# Fitting a helical minibinder to a Sushi domain-containing protein

This site on a Sushi domain-containing protein poses a problem of mixed chemistry. Its strands display greasy leucine, phenylalanine and isoleucine side chains, with a glutamate and a lysine close by. A binder has to cover nonpolar surface without stranding polar groups away from water and from hydrogen-bond partners.

The target sequence: MMRDNLCFQPQCPMPLYQSLKGRYFVGLSRAEFGDGLCAWAGLFNPPHSGVLLFANVFTVGNVTEIPFSFQIWLNAEVSGTAKPTEMQSPSNTAICPLPRPRIRFLYAENVDGEPTGGTEIFGRRCPGETTIVSEEDGKFICPPGGNFLINCLPPETSAEKIVVRVAFGWWEEPC

The starting minibinder, 63 residues long: DDEDDYDQFISFLKTYFKIRKENGANSPEAKAHLEKMKKEVAKVKNPKLRKFMQEALESLEAQ

The predicted pose of the binder on its target:
Amino acid sequence: MMRDNLCFQPQCPMPLYQSLKGRYFVGLSRAEFGDGLCAWAGLFNPPHSGVLLFANVFTVGNVTEIPFSFQIWLNAEVSGTAKPTEMQSPSNTAICPLPRPRIRFLYAENVDGEPTGGTEIFGRRCPGETTIVSEEDGKFICPPGGNFLINCLPPETSAEKIVVRVAFGWWEEPC
Amino acid sequence: DDEDDYDQFISFLKTYFKIRKENGANSPEAKAHLEKMKKEVAKVKNPKLRKFMQEALESLEAQ
């Protein structure tokens, strides 16, 4: 009876594998927008970071009852006042010293206009009081200088303030 | 084994991004390397790992 592959099992989910190696990170941002203004949140790979970014999953949580559409961008050029999130962590806190991400999770609120440059690759709708989950499974790979970004669009039918929570799960591979 | 296959894939990605930076994503050099990676990935025995790698390469090709 052969059970010889369990410790090297290919069935280990990639996020778990990366978490065990201290390379998986999670983060959250909370932003306001609406009344003709956007909000965005993204994973930015700084020049010379020494890592590849693999985007695994994101969520878009609509805290308010006003539905909106959001876009997924690769290598976007953005405006507004970019803020780093303070709500992020390695997924594996048992590793000492605690792993630190080289990818920057940035967000901005009340931004005039959509991202420019890069490529908008998807559009999605987020109903009121709903969280949309999108599992990317690491297939979006961003080298140093690249980014993976969510831009939330103000609805044309309402001028009310919208509150969105964007979460990311990602891993980093030294390059 | 799977860890070796994964590490080899990462090594190919490093080379690909170096070529892409030096020559451009639409260059014959970048496209040729991507095709080489597709052939090597097809040899990966683990179907879940192979699918991950194939989808990643399709994503890069679309960029």

All structures and outcomes here are computed, and none has been tested at the bench. The binder meets the target mainly through its first and third helices. Each round mutates the parent sequence, meaning the best design so far, and only a variant that ranks better replaces it.

## Round 1: F17N and E55D

On the first helix, F17 lies against target L52, I141 and P143. On the third, E55 rests on target K139. The variant ranks worse and cannot be placed reliably. Losing a ring from a greasy patch is a plausible cause, though the shorter acid may contribute.

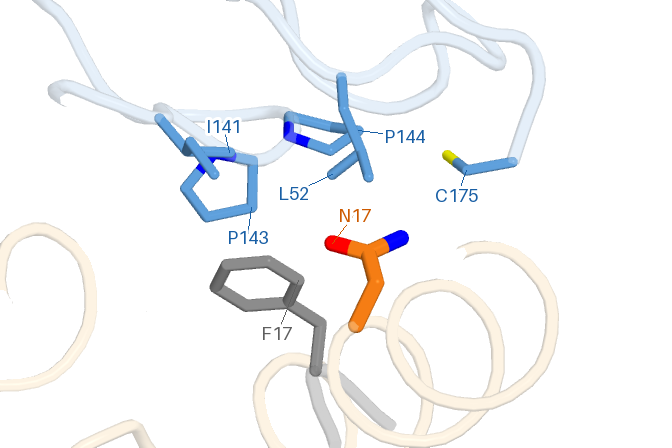
F17N near target L52, I141 and P143, with the old side chain gray, the new one orange and target residues blue. Here and below, any dashes link polar atoms that lie close in one sampled model; some don't hold up in repeat predictions, and the text doesn't count them.

## Round 2: Y6A and I10R

Y6, on the first helix, touches target M14 and hydrogen-bonds to target Q18 and E173. Binder I10 also leans on that glutamate. Together the mutations are predicted to impair binding, and the pose becomes uncertain. Alanine cannot make tyrosine's hydrogen bonds, and a positive charge near the glutamate apparently does not compensate.

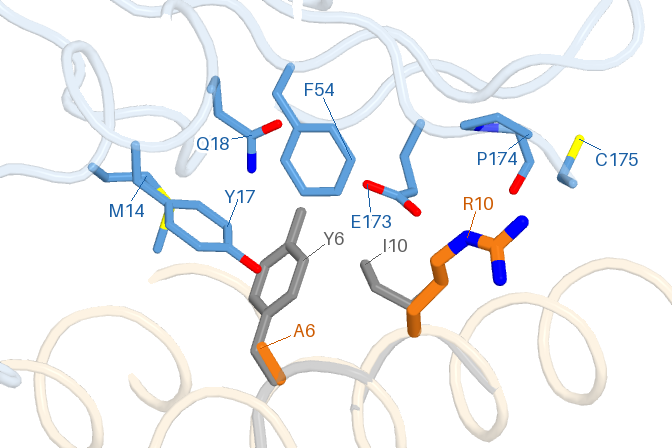
Y6A and I10R overlaid on the parent's pose, near target M14, Q18 and E173.

## Round 3: D2K and L13A

D2 meets target P10, while L13, farther along the first helix, nestles among target L52, F54 and I141. This pair is computed to be unfavorable. No dependable complex emerges, perhaps because alanine leaves a hydrophobic gap, although the charge reversal could also matter.

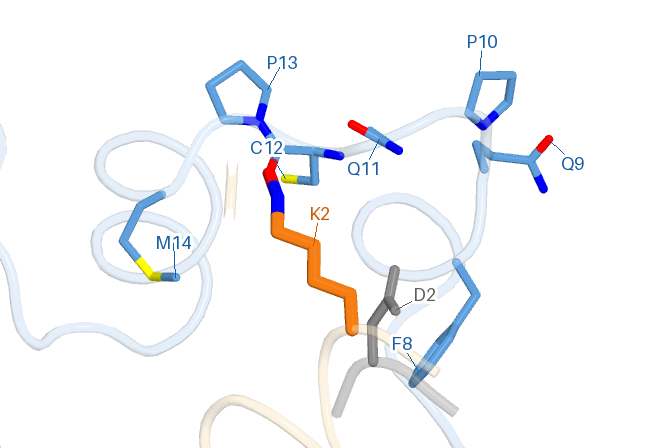
D2K beside target Q9, P10 and Q11.

## Round 4: I10L and E55I

I10 contacts target E173, and E55 contacts target K139. The result is a poorer predicted binder with no trustworthy pose. Leucine's different branching may fit badly, or the target lysine may miss its acidic neighbor.

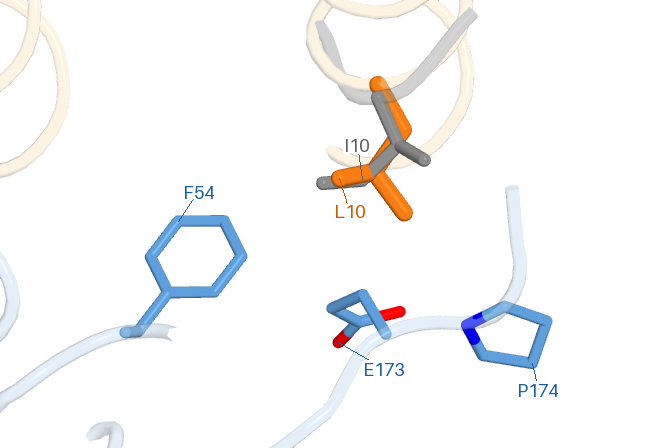
I10L with target F54, E173 and P174.

## Round 5: F52M

F52, on the third helix, presses against target M14, F54, G138 and W171. Methionine is predicted to improve binding and enters the parent sequence. It only grazes target D137, G138 and K139, so the contacts do not explain the gain. Possibly a flexible chain lets the helices settle more comfortably.

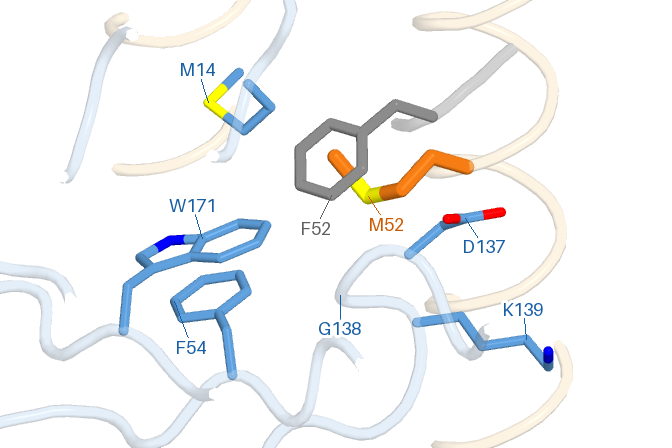
F52M among target M14, F54, G138 and W171.

## Round 6: D2Y and A56G

In this parent, D2 brushes target F8 and Q9, and the third helix's A56 sits against target K139 and I141. The variant ranks better, and both mutations carry forward. Y2 hydrogen-bonds to the backbone of target C12 and lies against target M14 and Y17, while G56 keeps only faint contact. The tyrosine's reach may explain the gain, but its effect is not isolated.

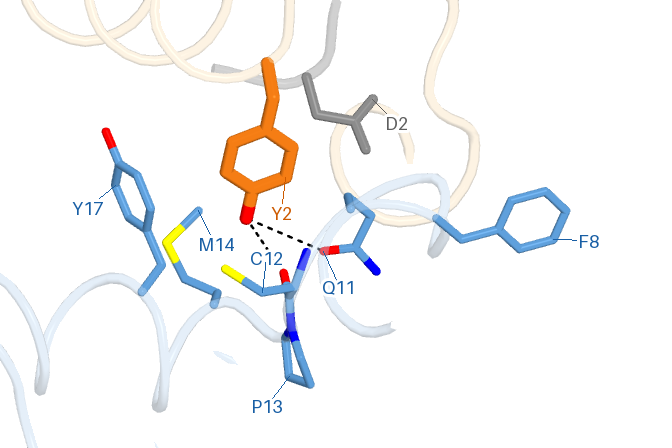
D2Y near target C12, M14 and Y17.

## Round 7: Y6Q

Y6 now touches target M14 and Y17 and hydrogen-bonds to target Q18, W171 and E173. Glutamine is predicted to be severely damaging, and the binder has no reliable placement. Although it can form hydrogen bonds, glutamine probably lacks the reach and flat surface that tyrosine brings.

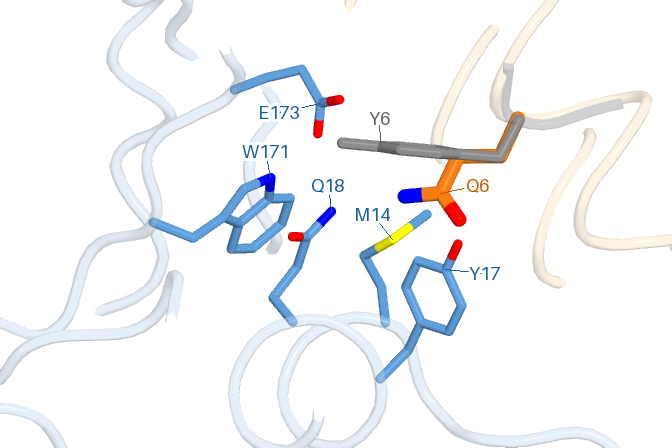
Y6Q with target Q18, W171 and E173.

## Round 8: Y6F and K48D

Y6F removes the hydroxyl from the tyrosine that bonds to target Q18, W171 and E173. K48D reverses a third-helix charge beside target Q11. The pair ranks far worse. F6 still touches target M14 and E173 but makes no hydrogen bonds, and D48 finds no lasting partner. The hydroxyl looks important, though K48D may share the blame.

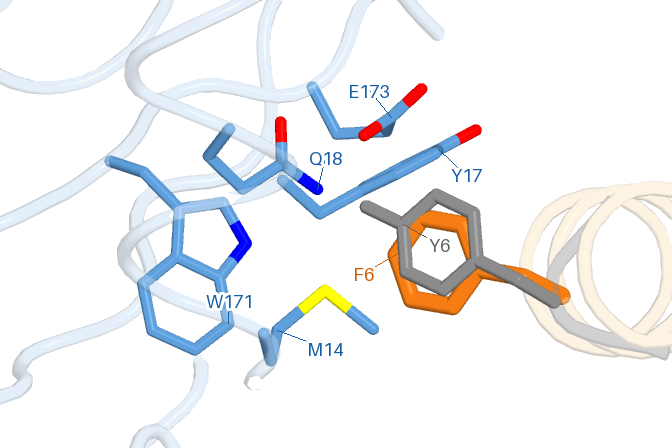
Y6F amid target M14, Q18, W171 and E173.

## Round 9: K14A and S59I

K14, on the first helix, rests against target C175, and S59, on the third, against target F140. The combination is computed to be unfavorable. I59 contacts target K139 and F140, but A14 scarcely reaches its old partner. Binder E3 also loses its salt bridge to target K21, and binder Q63 leaves target L74. These losses may outweigh the added packing.

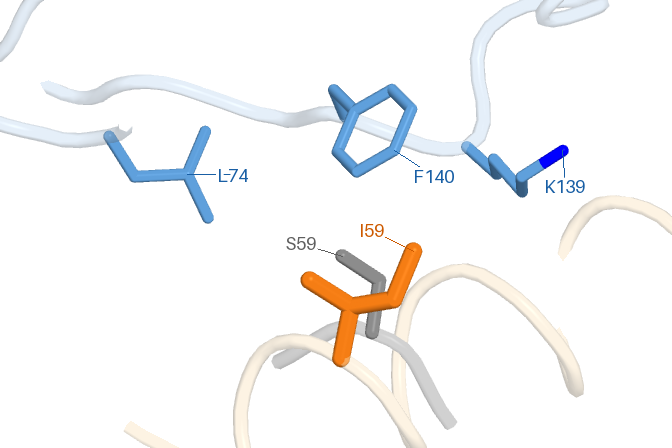
S59I beside target L74, K139 and F140.

## Round 10: S11E and A62L

Neither S11 on the first helix nor A62 at the end of the third touches the target consistently. The variant is a better predicted binder and becomes the parent sequence. E11 remains unengaged, but L62 meets target I121, and its backbone hydrogen-bonds to target T119. Binder Q63 gains a hydrogen bond to the backbone of target I141, suggesting a better anchored helix end.

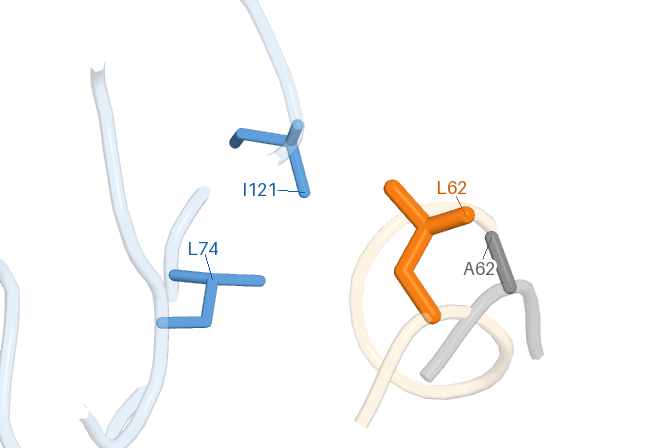
A62L with target L74 and I121.

## Round 11: F17R

F17 covers target L52, I141 and P143. Arginine is predicted to impair binding sharply. It abandons those residues for target P144, probably because a charged group is costly to bury against hydrocarbon.

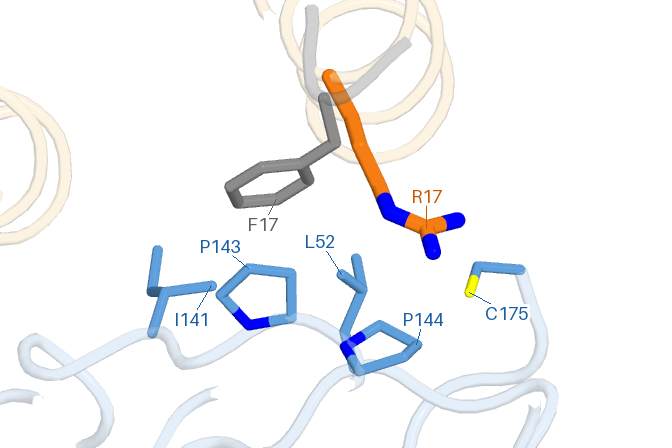
F17R near target L52, I141, P143 and P144.

## Round 12: E3Y and I10V

Here E3 hydrogen-bonds to target Y17, and I10 touches target F54 and E173. The pair is computed to be favorable, so both are kept. Y3 lies against target Y17 and hydrogen-bonds to the backbone of target C12. V10 retains only target E173, and binder Y6 gives up target Y17. The new ring, the smaller valine or both could be responsible.

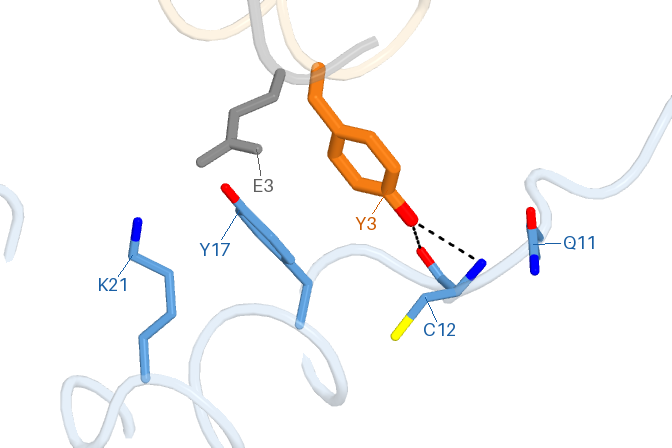
E3Y with target C12, Y17 and K21.

## Round 13: Y6R and N46Y

Y6 still bonds to target Q18, W171 and E173, whereas N46, in a binder loop, has no steady partner. This variant is a far poorer predicted binder. R6 keeps target M14 and forms a salt bridge with target E173, and Y46 reaches target Q11. A charge pair seems no substitute for the tyrosine's network.

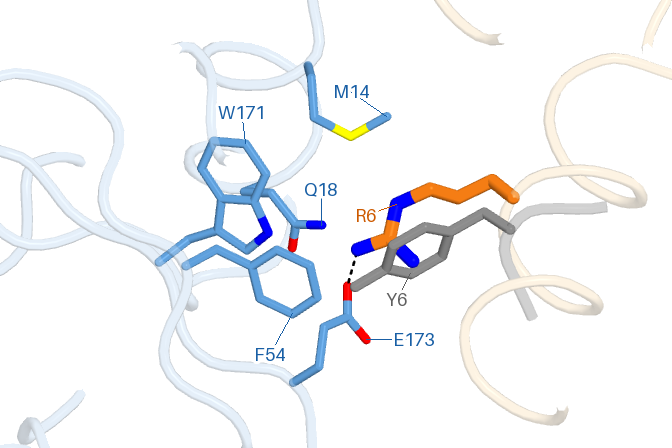
Y6R among target M14, W171 and E173.

## Round 14: Y6N and Q63D

Y6 holds the same network, while the binder's terminal Q63 touches target L74 and bonds to the backbone of target I141. Replacing both is computed to be highly unfavorable. N6 retains target M14 and E173 but misses Q18 and W171, and D63 bonds to target N75 instead. Both side chains may simply be too short.

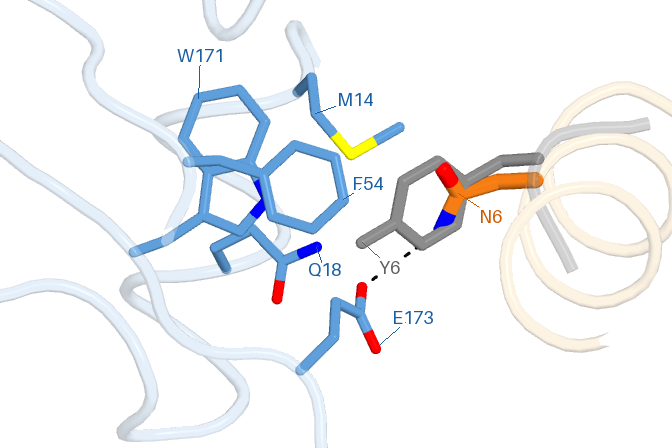
Y6N near target M14, Q18 and E173.

## Round 15: Y2D and V10I

Y2 rests on target M14, and V10 on target E173. With both starting residues restored, the design ranks worse. I10 regains target F54, but D2 has no stable contact, and binder Y3 loses its bond to target C12. A looser start to the first helix may be the cost.

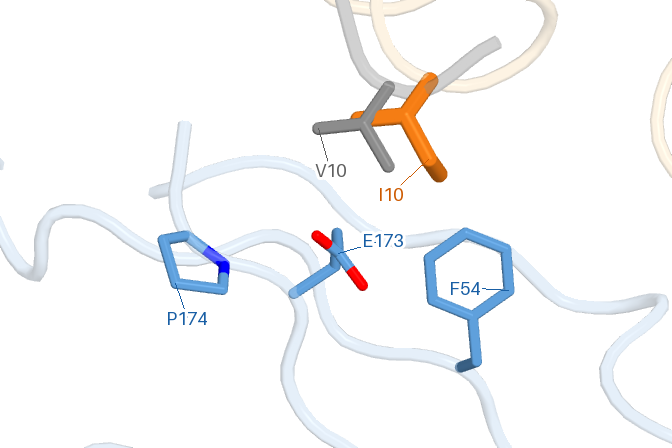
V10I beside target F54, E173 and P174.

## Round 16: Y2D and G56A

Y2 contacts target M14, and G56 skims target K139 and I141. The pair is predicted to be tolerated, ranking about level, so the parent sequence stays. D2 finds target Q11, A56 sits more firmly, and binder Y6 and M52 gain packing, while binder S59 loses its bond to the backbone of target K139. The gains and losses may cancel.

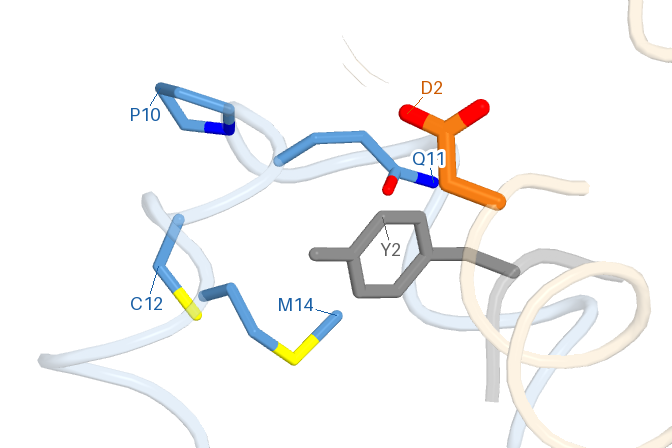
Y2D with target Q11, C12 and M14.

## Round 17: V10L and L60P

V10 adjoins target E173, and L60, on the third helix, lightly touches target I141. These mutations are predicted to be very damaging and leave no convincing pose. Proline probably disrupts the helix, and leucine may again be an awkward fit.

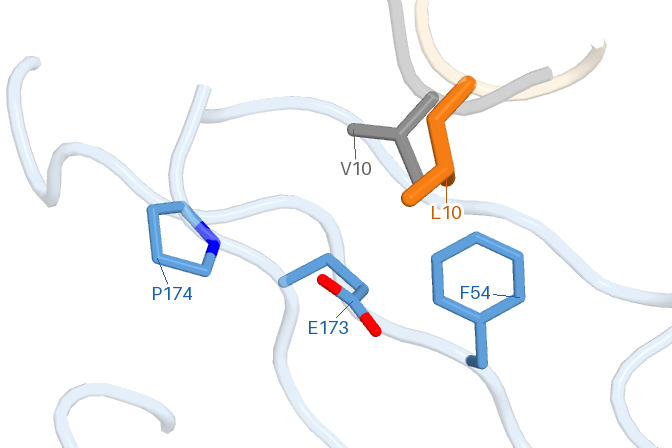
V10L near target F54, E173 and P174.

## Round 18: V10E and S59A

V10 faces target E173, while S59 touches target F140 and bonds to the backbone of target K139. The variant ranks far worse, and its placement is unresolved. Likely reasons are repulsion between the glutamates and loss of the serine hydroxyl.

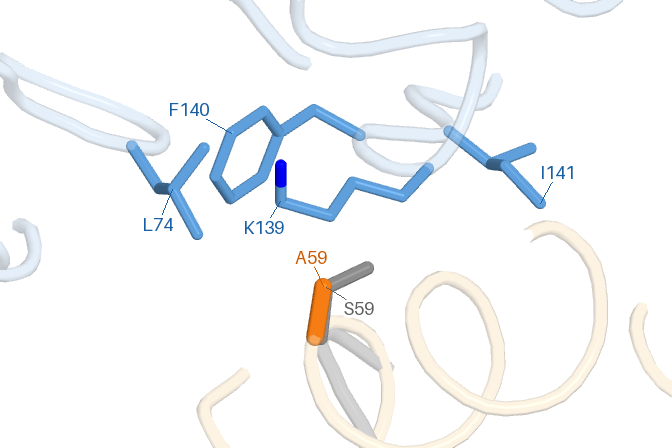
S59A beside target K139, F140 and I141.

## The design with D2Y, E3Y, I10V, S11E, F52M, A56G and A62L

The best design comes from round 12. It ranks far better than the start, and its interface is predicted with confidence.

Its sequence: DYYDDYDQFVEFLKTYFKIRKENGANSPEAKAHLEKMKKEVAKVKNPKLRKMMQEGLESLELQ

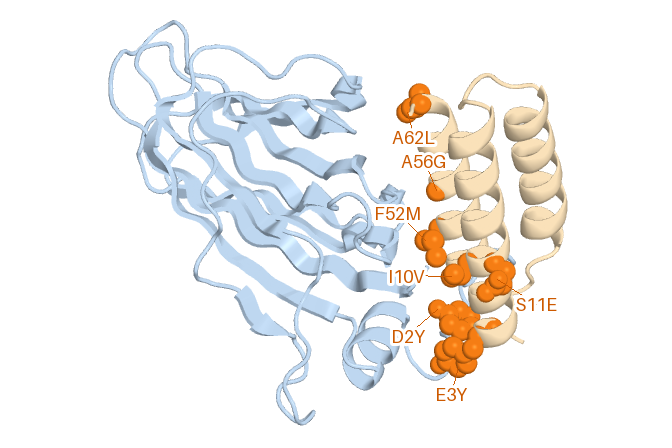
The whole final complex, with the target pale blue, the binder pale orange and side chains that differ from the start as orange spheres.

## What this target wants

The predictions favor tyrosine at binder position 6, where it lies against target M14 and hydrogen-bonds to target Q18, W171 and E173. Every variant lacking it ranks worse. They also favor hydrophobic cover for target L52, F54, I141 and P143, supplied by binder L13 and F17, with the firmer evidence for F17. Position 10 appears to suit valine or isoleucine, both branched near the backbone. Tyrosines at positions 2 and 3 extend the interface, although Y2 and G56 can be reverted together at little predicted cost.

On the third helix, methionine is preferred to phenylalanine at position 52. The best model also pairs E55 with target K139, bonds S59 and the terminal Q63 to the target backbone, and has leucine at 62, though these preferences rest on paired mutations.

The predictions argue most directly against replacing Y6 or putting arginine at position 17. More tentatively, they discourage leucine or a charge at 10, alanine at 13, and proline within the third helix.